Reshaping a nanobody against a bacterial YCII-related protein

The starting design is a 121-residue nanobody set against a bacterial YCII-related domain-containing protein. All structures and outcomes here are computed rather than measured, so real binding may differ.

Target: MYYLLFYDYVEDILERRTPYRAEHLALAQAAHERGELLMVGALAEPVDGAVFIFKTESPEPIEAFVHNDPYVRHGLVTAWRIRPWTVVIGG

Starting nanobody: QVQLVESGGGLVQAGGSLRLSCAASGFTFRIQIMRWYRQAPGKEREWVAAIITSDGSTYYADSVKGRFTISRDNAKNTVYLQMNSLKPEDTAVYYCNVLADTAKYRARTYWGQGTQVTVSA

Structure prediction before any mutation:
Amino acid sequence: MYYLLFYDYVEDILERRTPYRAEHLALAQAAHERGELLMVGALAEPVDGAVFIFKTESPEPIEAFVHNDPYVRHGLVTAWRIRPWTVVIGG
Amino acid sequence: QVQLVESGGGLVQAGGSLRLSCAASGFTFRIQIMRWYRQAPGKEREWVAAIITSDGSTYYADSVKGRFTISRDNAKNTVYLQMNSLKPEDTAVYYCNVLADTAKYRARTYWGQGTQVTVSA
Repeated sequence: MYYLLFYDYVEDILERRTPYRAEHLALAQAAHERGELLMVGALAEPVDGAVFIFKTESPEPIEAFVHNDPYVRHGLVTAWRIRPWTVVIGG
Repeated sequence: QVQLVESGGGLVQAGGSLRLSCAASGFTFRIQIMRWYRQAPGKEREWVAAIITSDGSTYYADSVKGRFTISRDNAKNTVYLQMNSLKPEDTAVYYCNVLADTAKYRARTYWGQGTQVTVSA
């Protein structure tokens, strides 16, 4: 099943992420290597969130990703949500 | 209606101690993370400490490590900040902050109103 994970970021995310970015990217890279995370990117103009594309059997591995993410633990993510996503083209 | 109420602020001399409390009420879903922030006059709000409710893990800003302790009382849904060896630089409004579920697989951040801490030289 495809799922979207949405993050909303704090206003000064580009400055505040610096000490946590390496660990955040490592967490994402590991999920990608397991075949769970297909793609992730930051929203632009402005940089105020991120969208992750997951393919997993259920939302629980995605919630585990969120729980372990230093961006979440250190308050850079002000809100998050997971939504099932019906792919029409692509996938 | 969700509500976060801080208390325990006040005036204290340098080297003294204070214990802040934040009582959370009206939350029908899990609170994932409880945090303290502070804002000094003319400065940006900064993170101070966090506790992860699922496993009790704690995290601190470098400026407060060894002096401040975050803790929680699960039965009262309350988070505390024990502040020891206080310095004039710790003078700020202290804010409670929680990341809480609003539905299954959805969470958002809530803020309290703040409590003033003043540390005199």

Residues are numbered sequentially along each chain, not by an antibody scheme. The nanobody's CDR3 loop lies along a target strand, with Tyr105, Ala107 and Thr109 making backbone hydrogen bonds to target Ile82, Trp80 and Thr78. Next door, nanobody Ile33, Arg35, Trp47, Ile52 and Tyr59 meet a helical patch made of target Val72, Arg73 and His74. Every mutation below is in the nanobody, and each variant is compared with the baseline, the best design so far.

What does I52F/Y59H/R106Y do? Ile52 packs against target Arg73, Tyr59 hydrogen-bonds to it, and Arg106 rests on target Arg81, close to the like charges of that residue and Arg83.

Prediction: The variant is strongly disfavored by the calculation and has no reliable pose. Changing two partners of target Arg73 at once may be costly, but no single mutation can be blamed.

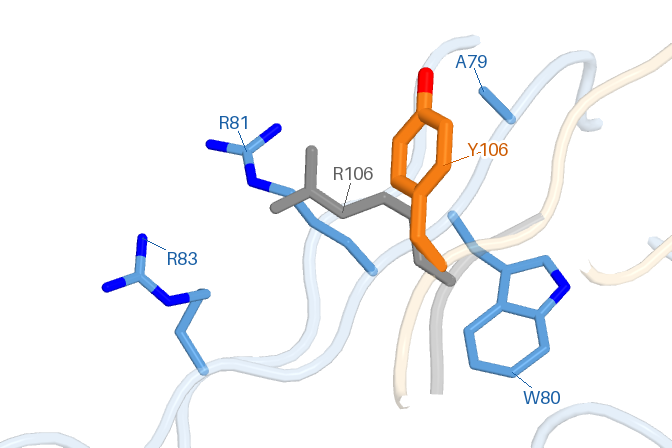
R106Y beside target Trp80, Arg81 and Arg83, with the old side chain gray, the new one orange and target residues blue. Dashes in these pictures mark polar contacts in a single prediction; some don't hold up in repeat predictions, and the text doesn't count them.

How does L99M/A107Q fare? Both original CDR3 residues touch target Trp80, and Ala107 also pairs with its backbone.

Prediction: It underperforms badly in silico, with no clear placement on the target. The longer side chains may crowd the paired strands.

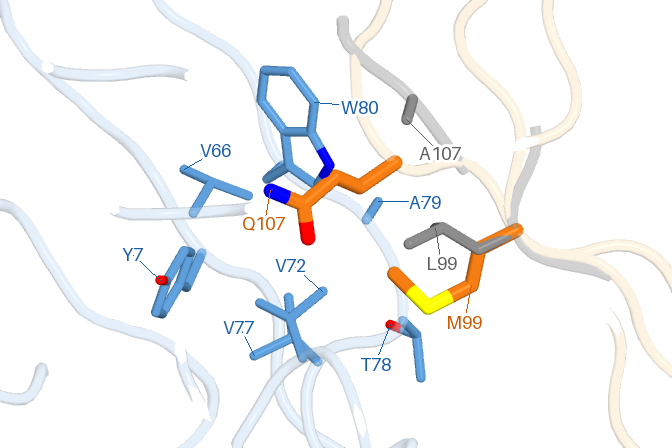
L99M/A107Q laid onto the baseline pose, near target Val72, Ala79 and Trp80.

What about R30K/Q32L/K104E? Arg30 forms a salt bridge with target Glu63, Gln32 grazes target Trp80, and Lys104 has no lasting contact.

Prediction: Much worse binding is expected, and the pose is uncertain. Lysine keeps the charge at position 30, so the contacts offer no simple explanation.

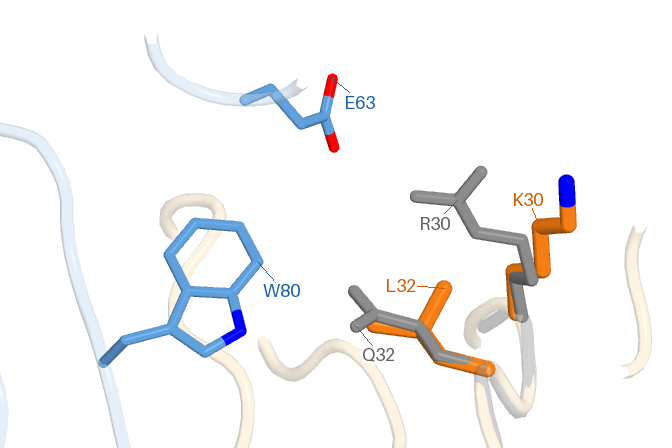
R30K and Q32L laid onto the baseline pose, near target Glu63 and Trp80.

What happens with the larger rings of Y59W/A107Y? Tyr59 hydrogen-bonds to target Arg73, while little Ala107 sits against target Trp80.

Prediction: The calculation heavily disfavors the pair and finds no dependable pose. Bulk at either site could be responsible.

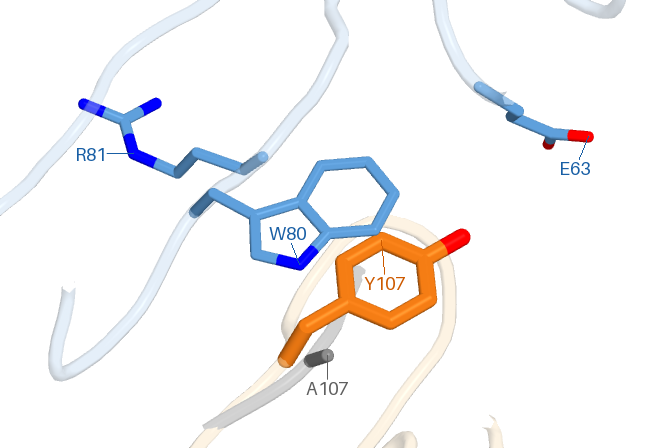
A107Y with target Glu63, Trp80 and Arg81.

How does L99F do alone? It puts an aromatic ring where leucine meets target Trp80.

Prediction: This variant is predicted to bind far worse and lacks a convincing pose. Phenylalanine is hydrophobic too, so its size or rigid shape is the likelier problem.

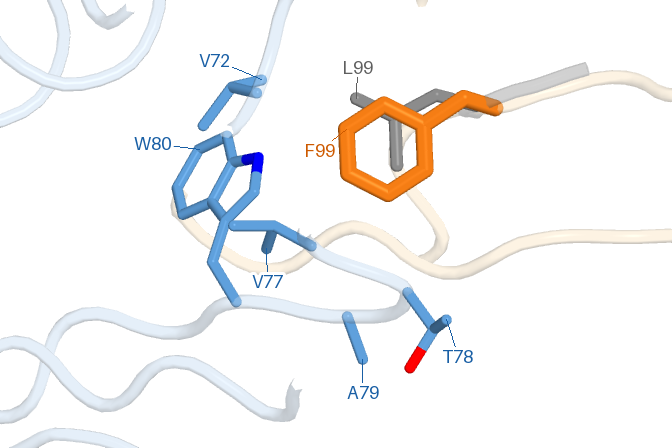
L99F among target Val72, Val77, Ala79 and Trp80.

What does Y59I change? This CDR2 mutation removes the tyrosine that hydrogen-bonds to target Arg73.

Prediction: It outperforms the starting design in silico and becomes the baseline. Ile59 packs against both Arg73 and His74 of the target. Arginine has a hydrocarbon stretch below its charged tip, and a close nonpolar fit here seems to be worth more than the hydrogen bond.

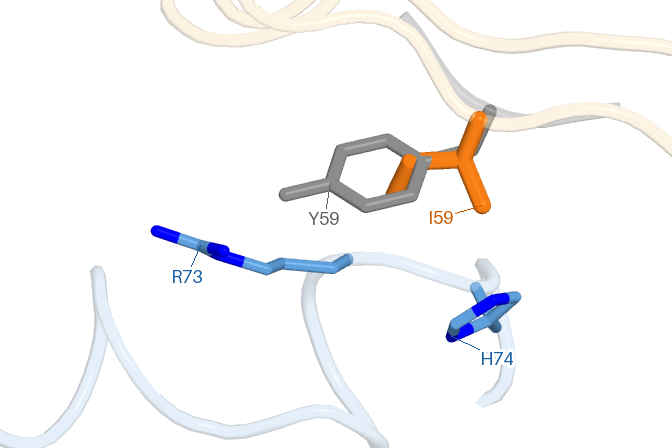
Y59I beside target Arg73 and His74.

With Ile59 in place, what of Q32G/I33V/Y105M? Gln32 now leans on target Trp80, Ile33 touches target Val72, and Tyr105 covers target Pro59, Glu63 and Ile82.

Prediction: The variant falls far behind in silico, without a trustworthy pose. Trimming three packing residues together may leave too little contact.

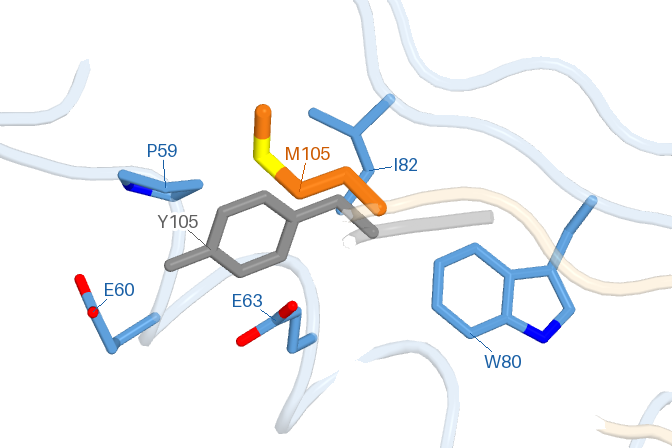
Y105M with target Pro59, Glu63 and Ile82.

How does I52S fare? A small polar side chain replaces the isoleucine lying against target Arg73.

Prediction: It is predicted to bind much worse. Ser52 hardly reaches Arg73, and nanobody Arg35 loses a hydrogen bond that the baseline makes to that residue's backbone. Isoleucine probably helps hold this patch together.

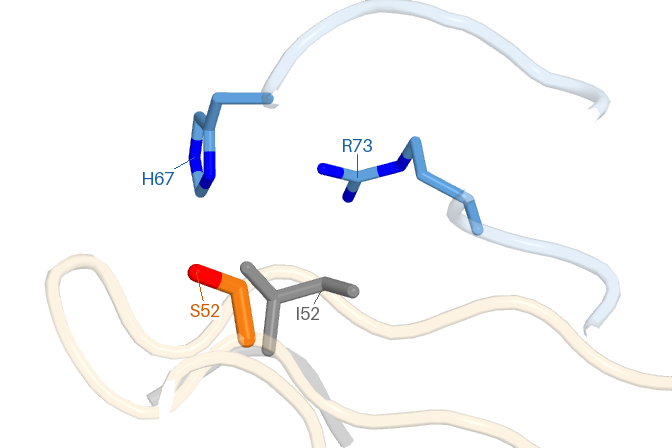
I52S near target His67 and Arg73.

What comes of A50G/A107M/T109S? Ala50 brushes target Arg73, Ala107 pairs with target Trp80, and Thr109 both packs against and hydrogen-bonds to target Thr78.

Prediction: The calculation strongly disfavors it and cannot place it reliably. Added bulk at 107 or a lost methyl group at 50 or 109 could each contribute.

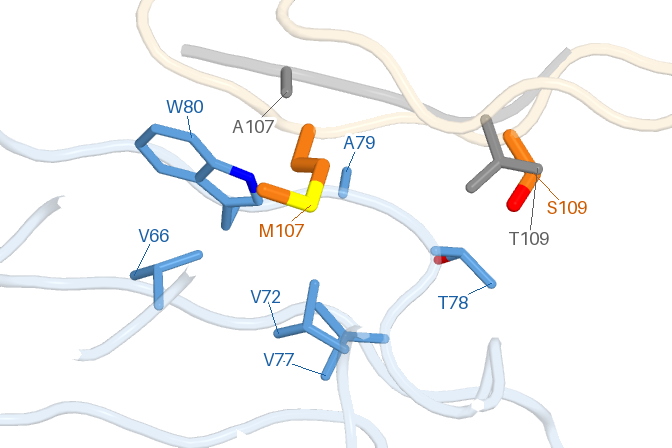
A107M and T109S laid onto the baseline pose, near target Thr78, Ala79 and Trp80.

And A50G by itself? It removes only the methyl group that lightly touches target Arg73.

Prediction: Binding is predicted to be worse. Gly50 makes no lasting contact, nanobody Arg35 loses its bond to the target Arg73 backbone, and nanobody Arg108 comes off target Ala79. Tyr105 gains a hydrogen bond to target Glu60, which is not enough. Alanine may support its neighbors in a way flexible glycine cannot.

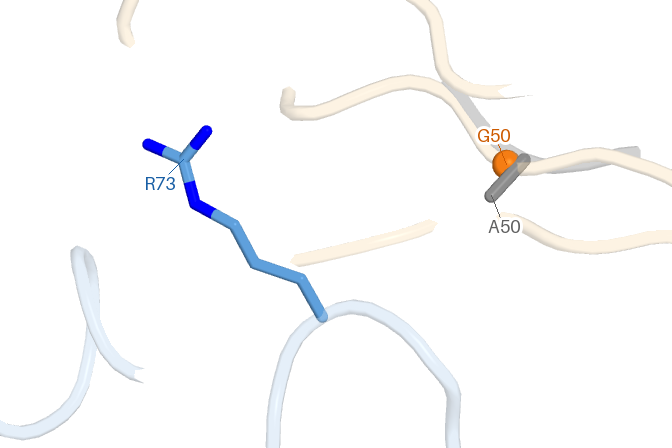
A50G beside target Arg73.

What does Y105M do on its own? Tyr105 spans target Pro59, Glu63 and Ile82 and pairs with the Ile82 backbone.

Prediction: It underperforms by a wide margin in silico. Methionine keeps the backbone bond and the Pro59 and Ile82 contacts but misses Glu63. Nanobody Arg35 and Arg108 also lose their respective holds on target Arg73 and Ala79. The broad tyrosine ring appears to seat the whole loop.

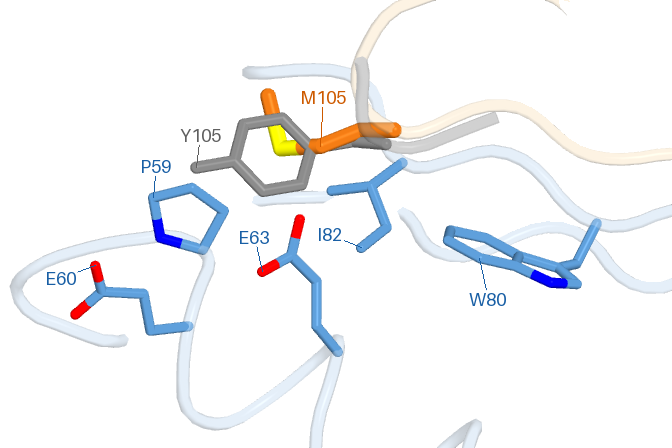
Y105M against target Pro59, Glu60, Glu63 and Ile82.

How about Q32L/R106E? Gln32 rests on target Trp80, and Arg106 lies by the positive charges of target Arg81 and Arg83.

Prediction: The pair is expected to bind far worse, with no settled pose. Glutamate should suit those arginines, so charge alone does not explain the result.

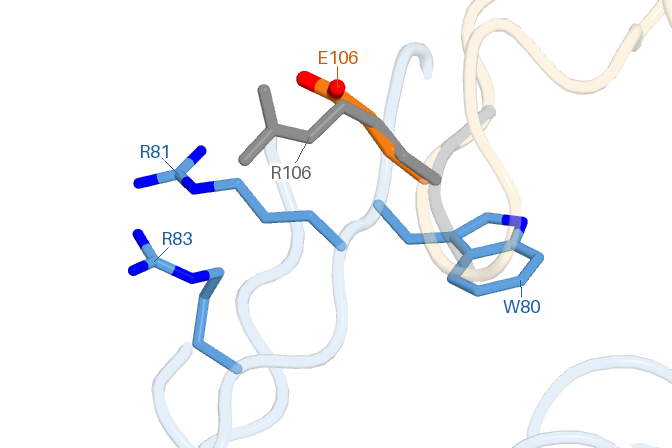
R106E with target Trp80, Arg81 and Arg83.

What is the effect of L99I/A107V/T109Q? Leu99 and Ala107 contact target Trp80, and Thr109 pairs with target Thr78.

Prediction: The calculation ranks it far below the baseline and leaves its pose unresolved. Isoleucine and valine branch close to the backbone and may fit poorly here, though the change at 109 could matter as much.

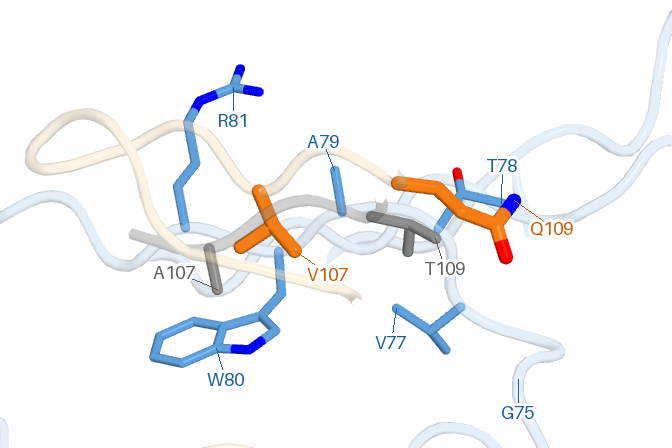
A107V and T109Q laid onto the baseline pose, near target Thr78, Ala79 and Trp80.

How does Y105H compare? A smaller, more polar ring replaces the tyrosine on target Pro59, Glu63 and Ile82.

Prediction: Far weaker binding is predicted, and no firm pose emerges. Being aromatic is apparently not enough. Together with the methionine result, this suggests the site needs tyrosine's reach and broad face.

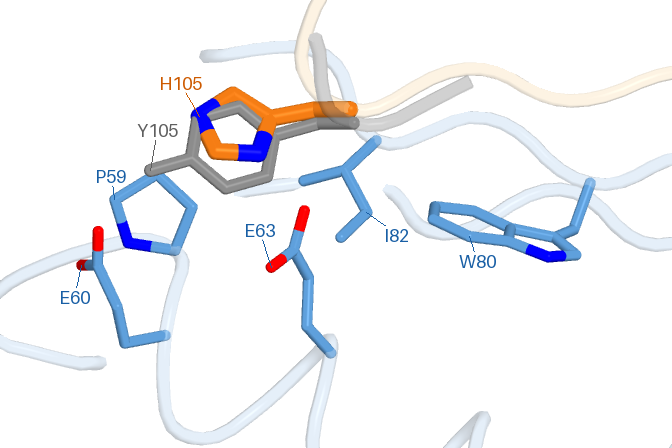
Y105H near target Pro59, Glu63 and Ile82.

What about T102V/R106E? Thr102 has no regular target contact, while Arg106 faces target Arg81 and Arg83.

Prediction: The variant is about level in silico, so the baseline stays. Val102 remains off the target, Glu106 packs against Arg81 without the like-charge pairing, and nanobody Arg35 picks up target Gly75. Glutamate is thus tolerated, which points to Q32L, or its combination with R106E, in that pair's earlier drop.

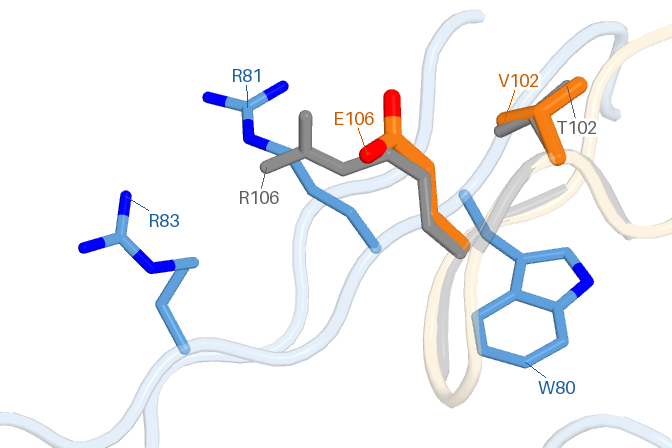
T102V/R106E with target Trp80, Arg81 and Arg83.

How does I59V/L99R/A107P fare? Ile59 touches target Arg73 and His74, while Leu99 and Ala107 meet target Trp80.

Prediction: It is sharply disfavored by the calculation, with no credible pose. Proline lacks the backbone NH used in strand pairing, and arginine brings charge to a nonpolar contact. Either could hurt, as could the shorter valine.

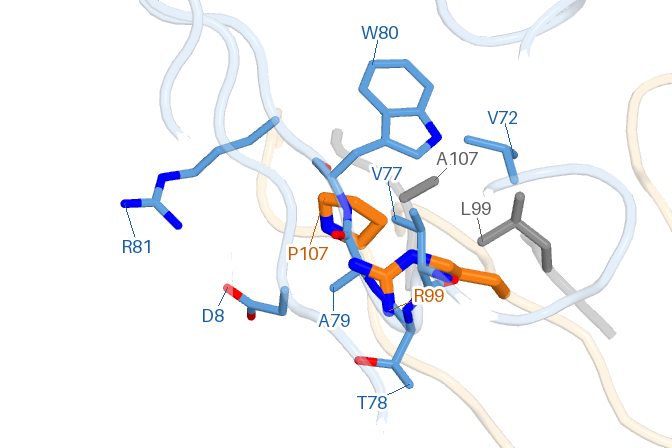
L99R and A107P laid onto the baseline pose, near target Thr78, Ala79 and Trp80.

What does T53V/D101K/R106E do? Thr53 makes no stable contact, Asp101 just brushes target Trp80, and Arg106 sits by target Arg81 and Arg83.

Prediction: This variant is predicted to bind better, and all three mutations enter the baseline. Lys101 forms a salt bridge with target Glu63 and lies against Trp80. Glu106 still touches target Arg81, and Val53 stays clear. Lysine is the plausible driver, since its long chain and positive tip suit both partners, but it is not tested alone.

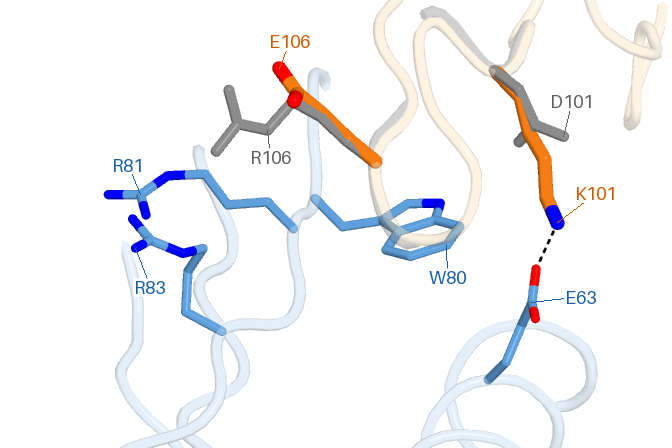
D101K and R106E with target Glu63, Trp80, Arg81 and Arg83.

On this baseline, what of Y105R/R108K? Tyr105 still covers target Pro59, Glu63 and Ile82, and Arg108 only skims target Thr78 and Ala79.

Prediction: It does far worse in silico and has no well-defined pose. Losing tyrosine is the likelier cause, given the single mutations at 105, although R108K may contribute.

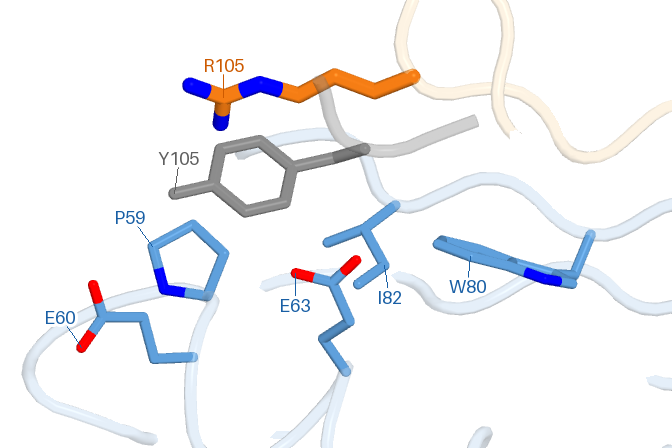
Y105R laid onto the baseline pose, near target Pro59, Glu60, Glu63 and Ile82.

How does the CDR1 pair F29R/Q32L fare? Phe29 has no persistent target contact, and Gln32 now only grazes target Glu63 and Trp80.

Prediction: The calculation favors it, and both mutations are kept. Arg29 stays off the target, Leu32 touches Trp80 only lightly, and nanobody Leu99 loses its packing there, so the contacts do not explain the gain. Q32L also appears in two much poorer variants, so its effect may depend on the surrounding residues.

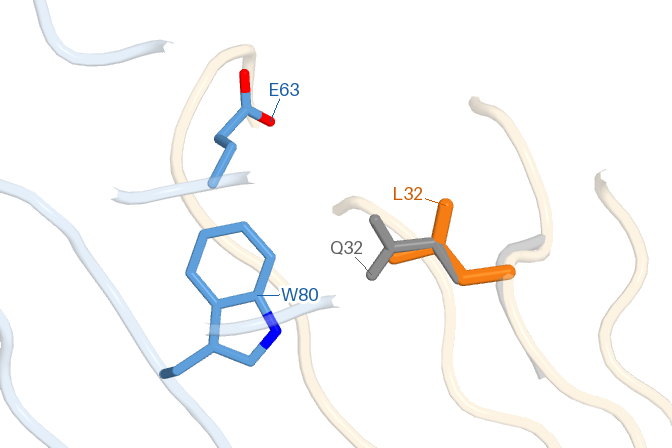
Q32L near target Glu63 and Trp80.

That variant is the best overall, carrying F29R/Q32L/T53V/Y59I/D101K/R106E. It is predicted to bind far better than the starting design, and its modelled interface is confident.

Final nanobody: QVQLVESGGGLVQAGGSLRLSCAASGFTRRILIMRWYRQAPGKEREWVAAIIVSDGSTIYADSVKGRFTISRDNAKNTVYLQMNSLKPEDTAVYYCNVLAKTAKYEARTYWGQGTQVTVSA

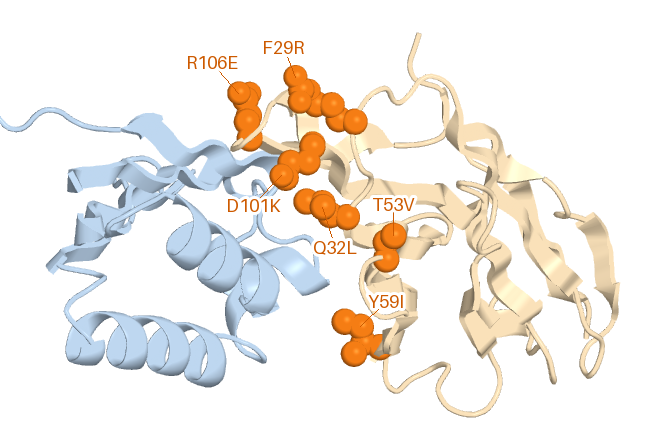
The final complex, with the target pale blue, the nanobody pale orange and side chains that differ from the start as orange spheres.

For this target, the predictions favor a CDR3 whose backbone pairs with target Thr78, Trp80 and Ile82. On the nanobody, that means tyrosine at 105, covering target Pro59, Glu63 and Ile82 and hydrogen-bonding to Glu60. Small Ala107 and Thr109 also remain, though their replacements are only tried in combinations. The best design adds lysine at 101 for target Glu63 and Trp80, and glutamate at 106 beside target Arg81.

At the target's Val72, Arg73 and His74, the predictions favor nonpolar packing from nanobody Ile33, Trp47, Ile52 and Ile59, with Ala50 in support and Arg35 bonding to the target backbone. They argue against shrinking positions 50 or 52, putting phenylalanine at 99 and replacing Tyr105, and every variant with a larger residue or proline at 107 fares poorly in silico.